# Mutations at the interface of a minibinder with a Shewanella isomerase

A binder at this site on 5-carboxymethyl-2-hydroxymuconate isomerase from Shewanella faced a mixed surface of helices and loops. Methionine, valine and proline lay beside histidine, hydroxyl groups and charged side chains. The chemical problem was to cover the nonpolar groups without leaving the polar ones buried and unpaired.

Target sequence: MPHFIVDCSEEILVSHSVETILKYLHQVANNTKLFDESDIKVRINPFKTFLVGNKKQPFIHVFAHIMEGRTDEEKTNLSTLMVKRLSMMFPVVEYISMNIVDFNKTGYVNLVLLHAEAEQKKVITTPVGEKPETVKEGTAAVEATQVEPASTSQGSTKGTA

Starting binder, 63 residues with two helices at the interface: QEELEKEFEELTKEYAKIYARFFRRRRKKGGPTKKEYKQAQKFFDAFMDLLMKFEEKLKKKSQ

The two are predicted to dock like this:
Amino acid sequence: MPHFIVDCSEEILVSHSVETILKYLHQVANNTKLFDESDIKVRINPFKTFLVGNKKQPFIHVFAHIMEGRTDEEKTNLSTLMVKRLSMMFPVVEYISMNIVDFNKTGYVNLVLLHAEAEQKKVITTPVGEKPETVKEGTAAVEATQVEPASTSQGSTKGTA
Amino acid sequence: QEELEKEFEELTKEYAKIYARFFRRRRKKGGPTKKEYKQAQKFFDAFMDLLMKFEEKLKKKSQ
């Protein structure tokens, strides 16, 4: 479920296309092995108007929102790799930064979670032998219900709960 | 390992020099055309791809 949202001054786009920037951010995130590749979401917001230290100075900031459960070392490694990659791409930009915010599993819902929960209710009321369907990214709602332990980790390559 | 690390650093410095010249020139009157900007993007994308492939080689040899 991770989201990587880039806010930047638009002038940085003169040297690299948005597609290339997003491709490299995706590759950094995927190479950490913290996420299922299919769940990684990247996007960019270029700003025409902005100030940094009361001046029009170029900047890049990455907001990352990830499911809770990663260690501080894993998070620091992820942000370090992202900022290093961006500094290589944009060597004249002094203001490059990233923060990481955890989503609580409680209160997070997506369609995969809704689908799996509906199927689990169906299986629980069904008298014989049917297994609950596995949830891809939706281990958050399933983990909120305490259905599966480490397999609820969405860091599995498959959202197996 | 040390020789490859030195070569990687030199390539990274060269990229940065070329980037800085381009980034400064783009603000001048009579600066790059729309076509020249697209060509520059292709050049910088290709150079960055080369650097990434080189960095990956360094990781494999350090293992």

All structures were computed, so every effect on binding is a prediction and none was measured. Each mutant was made from, and compared with, the incumbent, the best design up to that point. All mutations were in the binder.

## Helix 1 aromatics and the middle of helix 2

F22I/F23M replaced Phe22, which lay against target Val14, and Phe23, which touched target Glu11, Val14 and Val92. The predicted outcome for engagement of the target was a large loss. No reliable pose emerged; the aliphatic replacements may have covered the valines less well than the rings.

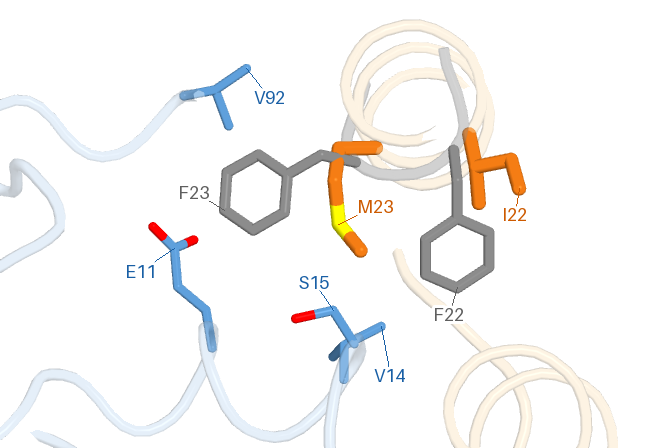
F22I/F23M near target Glu11, Val14 and Val92, with old side chains gray, new ones orange and target residues blue. Each close-up shows one of several predicted models, with close polar atoms joined by dashes; the text goes by what most predictions agree on, which may be fewer bonds.

Y15V/A20Q changed Tyr15, which hydrogen-bonded to target His16 and the Met89 backbone and packed against Met89 and Pro91, along with Ala20, which grazed target Val92. Under these mutations, predicted affinity fell sharply. The binder could not be placed with confidence, plausibly because valine lacks tyrosine's reach and hydroxyl.

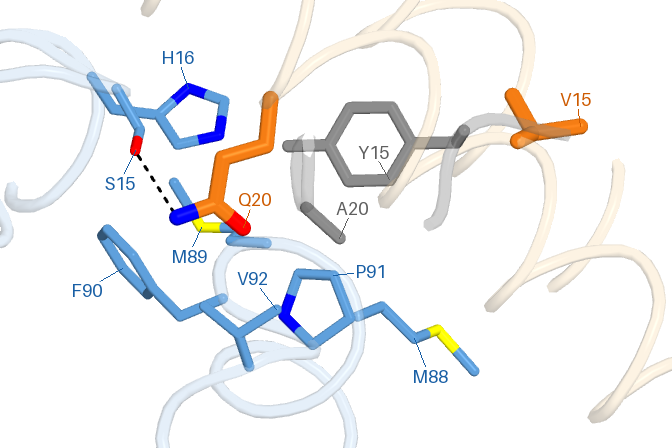
Y15V/A20Q near target His16, Met89, Pro91 and Val92.

G30A/M48I altered Gly30, a loop residue with no persistent contact, and Met48, which lay against target Tyr24, Met88 and Met89. The mutant's modelled affinity was higher, and it became the incumbent. Ile48 reached target His16 and Thr20 while keeping Tyr24 and Met89, although binder Phe22 and Phe23 lost their earlier contacts. The branched side chain may have fitted better, or Ala30, still away from the target, may have stiffened the loop.

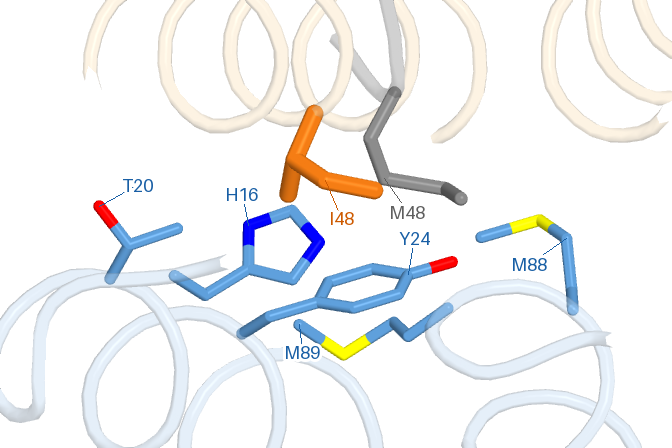
M48I among target His16, Thr20, Tyr24, Met88 and Met89.

## Position 23 and the polar face of helix 2

F23Y/E56R changed Phe23, now resting on target Ser15, and Glu56, which hydrogen-bonded to target Gln27. For this binder, the pair was predicted to hinder binding. Tyr23 shifted to target Val92 and Arg56 kept the Gln27 bond. Binder Asp45 lost its hydrogen bond to target His16, a possible part of the cost.

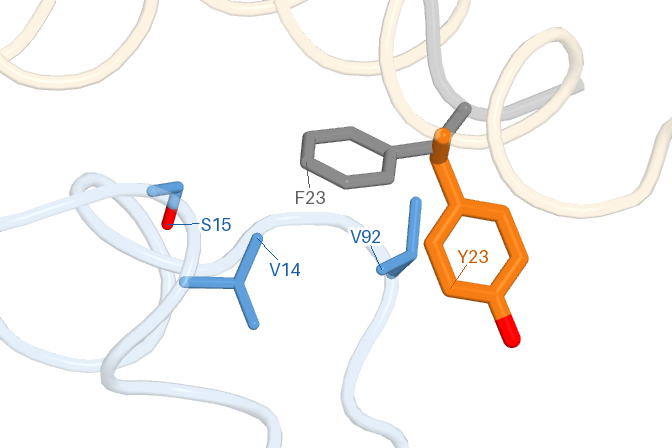
F23Y near target Val14, Ser15 and Val92.

F23Y/D49Y paired the same mutation with one at Asp49, which had no stable partner. It was predicted to be detrimental to binding. Tyr23 again met target Val92, and Tyr49 hydrogen-bonded to target Thr20, while binder Phe8 left target Arg85. The added contacts evidently did not ensure a better design.

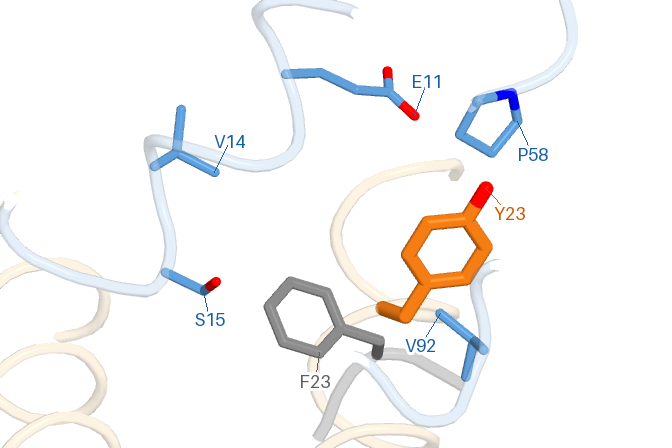
F23Y near target Glu11, Ser15 and Val92.

Q41A/D49Y combined the Asp49 replacement with truncation of Gln41, which hydrogen-bonded to the target backbone at Leu13 and His16 and lay along Ser15 to Ser17. The computed outcome was a large loss. The pose became uncertain, perhaps because alanine cannot supply those hydrogen bonds.

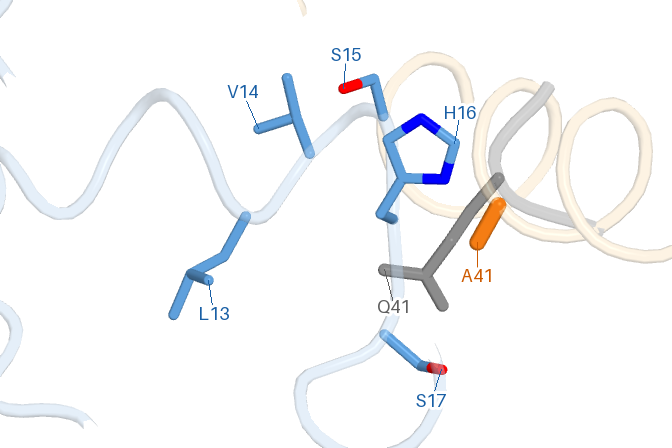
Q41A beside target Leu13 through Ser17.

F23Y/R27K changed Phe23, on target Ser15, and Arg27, which had no regular contact. Predicted affinity went down. Lys27 stayed unengaged, Tyr23 moved to target Val92, and binder Phe8 again left target Arg85. These repeated losses suggested that Tyr23 suited this incumbent poorly.

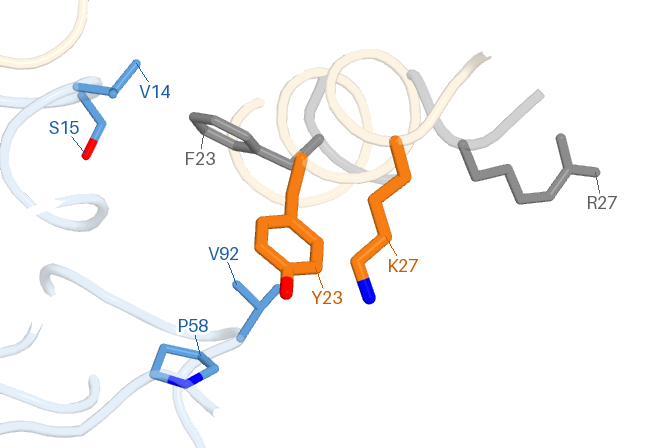
F23Y near target Val14, Ser15, Pro58 and Val92.

Q41A/K61A removed the backbone-binding amide of Gln41 together with the side chain of Lys61, which made no lasting contact. Modelled affinity was far lower than the incumbent's, with no dependable pose. Since Lys61 lay off the interface, Gln41 was the likelier cause.

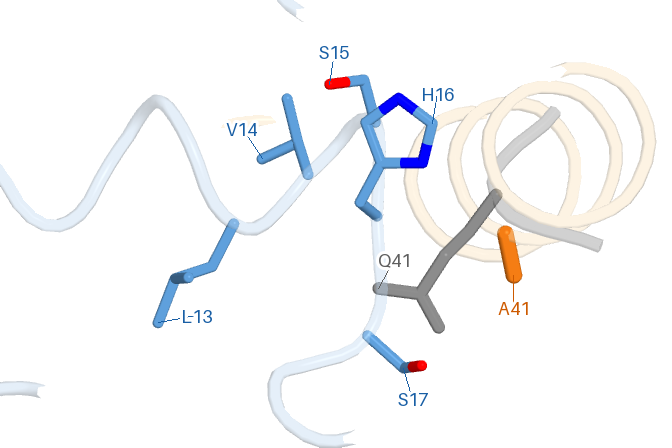
Q41A alongside target Leu13, Ser15, His16 and Ser17.

F23Y/F44L replaced both Phe23 and Phe44, each resting on target Ser15. The pair was predicted to hinder binding severely, and the complex could not be modelled confidently. Altering both neighbours of that serine may have unsettled the packing in this background.

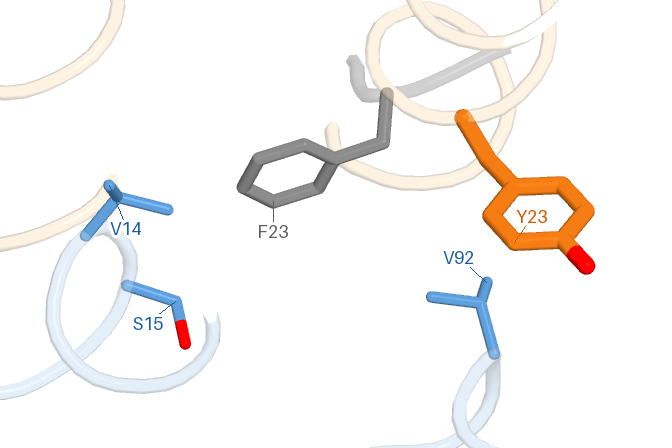
F23Y close to target Val14, Ser15 and Val92.

## Contacts around target Ser15, His16 and Tyr24

A40H/E55L changed Ala40, which only brushed target Ser15, and Glu55, which hydrogen-bonded to target Tyr24 and formed a salt bridge with Arg85. It was predicted to be highly detrimental, and no trustworthy pose resulted. Leucine could make neither polar interaction, and histidine may have crowded the serine.

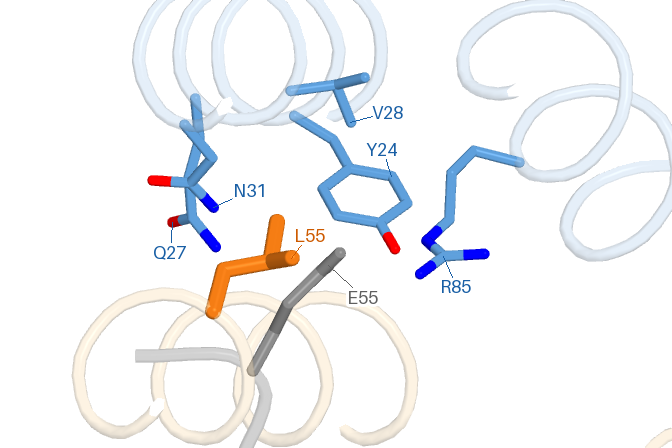
E55L near target Tyr24, Gln27 and Arg85.

Y15F/M52Y removed the hydroxyl of Tyr15, bonded to target His16 and the Met89 backbone, and enlarged Met52, which lay against target Lys23, Tyr24 and Gln27. The predicted outcome was a large loss, leaving the binder's placement unclear. Either the missing hydroxyl or the rigid bulk at position 52 could have been responsible.

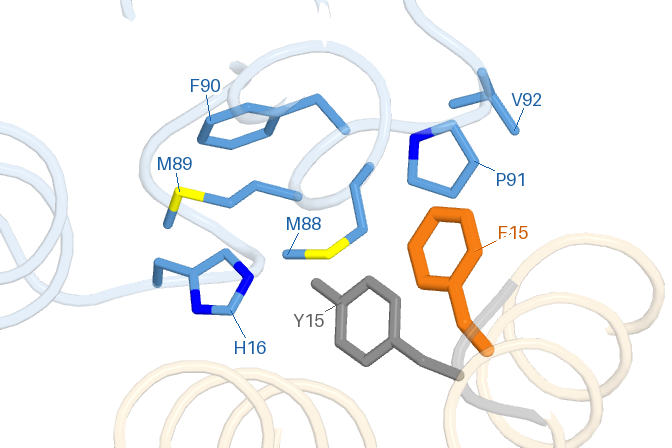
Y15F near target His16, Met88, Met89 and Pro91.

Y19F/E56R changed Tyr19, which hydrogen-bonded to target Ser15 and touched Pro91 and Val92, and Glu56, the partner of target Gln27. Predicted affinity held about steady, and the incumbent was retained. Phe19 lost the hydrogen bond but kept the packing and added target Phe90, while Arg56 only skimmed Gln27. The ring at position 19 seemed to matter more than its hydroxyl.

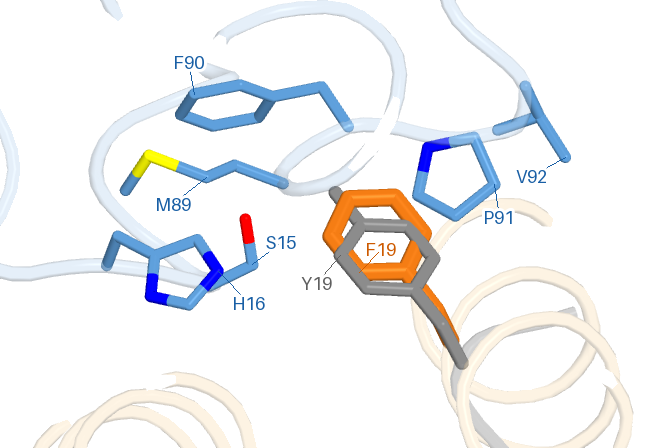
Y19F among target Ser15, Phe90, Pro91 and Val92.

D45S/E55M replaced Asp45, hydrogen-bonded to target His16, Ser17 and Thr20, and Glu55, paired with target Tyr24 and Arg85. Computed affinity was much lower, and no firm pose was found. Serine was probably too short to serve all of the aspartate's partners, and methionine could not form the salt bridge.

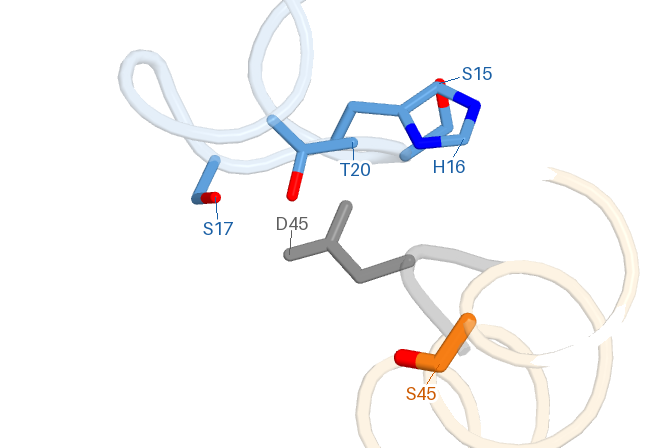
D45S near target His16, Ser17 and Thr20.

Y15H/F44Q substituted Tyr15, set among target His16, Met88, Met89 and Pro91, and Phe44, on target Ser15. The pair was predicted to hinder binding greatly, and the pose was unresolved. Histidine may have fallen short of tyrosine's hydrogen-bond partners, while glutamine made a packing position polar.

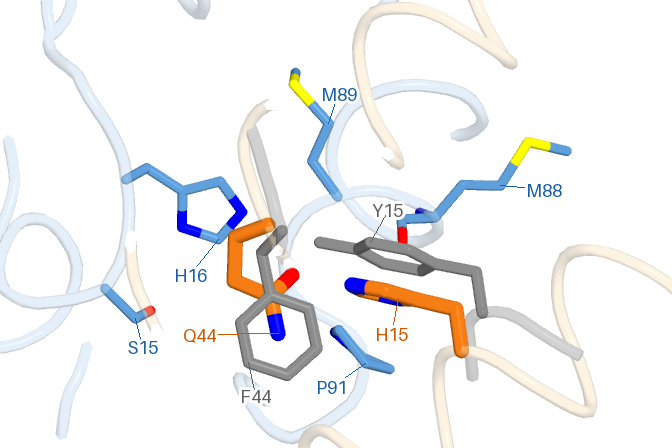
Y15H/F44Q near target Ser15, His16, Met89 and Pro91.

## The centre and both ends of the interface

F44L/K59V changed Phe44, on target Ser15, and Lys59, which touched target Asn31 and sat close to the like charge of Lys33. It was predicted to be beneficial and became the incumbent. Leu44 kept Ser15 and Val59 kept Asn31; binder Ile48 reached target Met88, and binder Asp49 formed a salt bridge with target Lys23. Relief of repulsion between the lysines was a plausible reason, though neither mutation was tested alone.

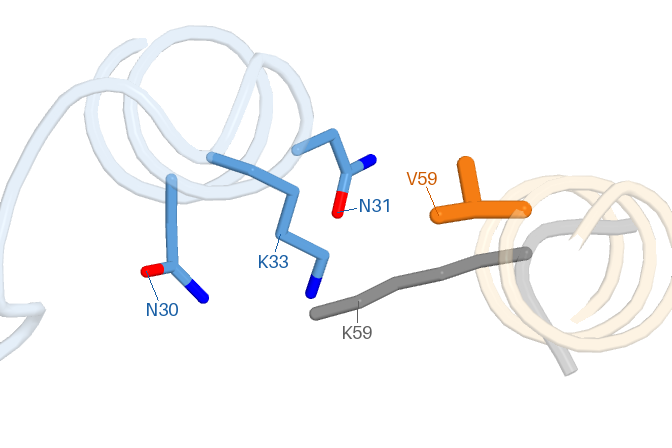
K59V near target Asn30, Asn31 and Lys33.

Y15W/D49H replaced Tyr15, still bonded to target His16 and the Met89 backbone, and Asp49, now paired with target Lys23. The modelled outcome was a large loss, without a convincing pose. Tryptophan is bulkier and lacks the hydroxyl, and histidine gave up the negative charge; either may have contributed.

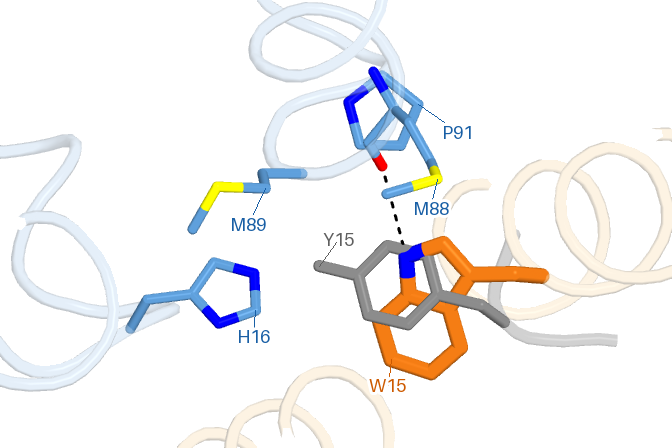
Y15W near target His16, Met88, Met89 and Pro91.

F23Y/Y37T changed Phe23, now on target Val14 and Ser15, and Tyr37, also on Val14. Predicted affinity went up, and this mutant became the incumbent. Tyr23 moved to target Val92 and Thr37 scarcely reached Val14, while binder Arg26 packed against Val14 and hydrogen-bonded to target Ser15. The smaller threonine may have made room for this arrangement. F23Y/F44L had fared very poorly without Thr37 and Val59, so the effect of Tyr23 apparently depended on context.

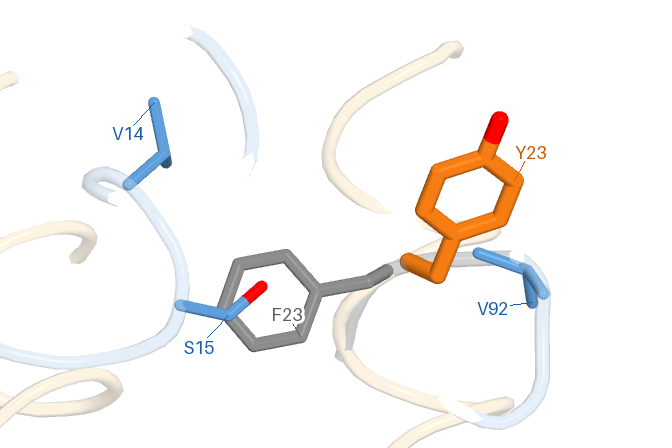
F23Y beside target Val14, Ser15 and Val92.

R27K/E56R changed Arg27, which lacked a consistent contact, and Glu56, which lay against target Gln27. Modelled affinity was about the same, and the incumbent stayed. Lys27 grazed target Glu11 and Arg56 hydrogen-bonded to Gln27. Both positions appeared peripheral enough to tolerate these long, charged side chains.

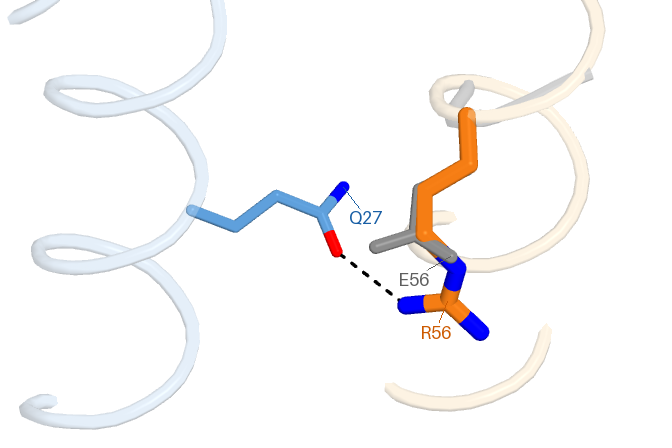
E56R beside target Gln27.

## The whole interface

The best design carried F23Y/G30A/Y37T/F44L/M48I/K59V. It had a confidently modelled interface and was predicted to bind far better than the starting binder.

Final sequence: QEELEKEFEELTKEYAKIYARFYRRRRKKAGPTKKETKQAQKFLDAFIDLLMKFEEKLVKKSQ

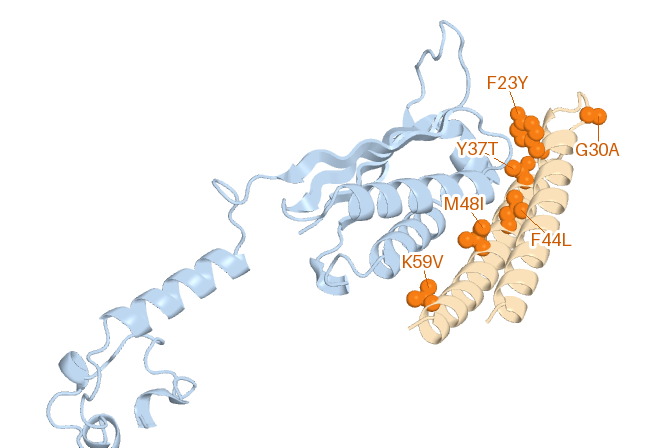
The final complex, with the target pale blue, the binder pale orange and side chains that differ from the start as orange spheres.

Because mutations came in pairs, preferences at single positions remained inferences. The predictions favored a polar core of binder Tyr15, bridging target His16 and the Met89 backbone; Gln41, bonding to the Leu13 backbone; and Asp45, serving His16, Ser17 and Thr20. Binder Glu55 supplied an acid for target Tyr24 and Arg85. Every mutant that replaced one of these residues was predicted to bind far worse.

Around that core, the predictions favored an aromatic ring at binder position 19 over target Pro91 and Val92, and hydrophobic Leu44, Ile48 and Met52 along target Ser15, Tyr24, Met88 and Met89. They also favored a neutral residue at position 59, avoiding positive charge beside target Lys33. Binder Tyr23 was favored only in the design that also had Thr37, Leu44 and Val59, while positions 27 and 56 offered little gain. Above all, the predictions argued against trading the core's hydrogen bonds and salt bridge for smaller or greasier side chains.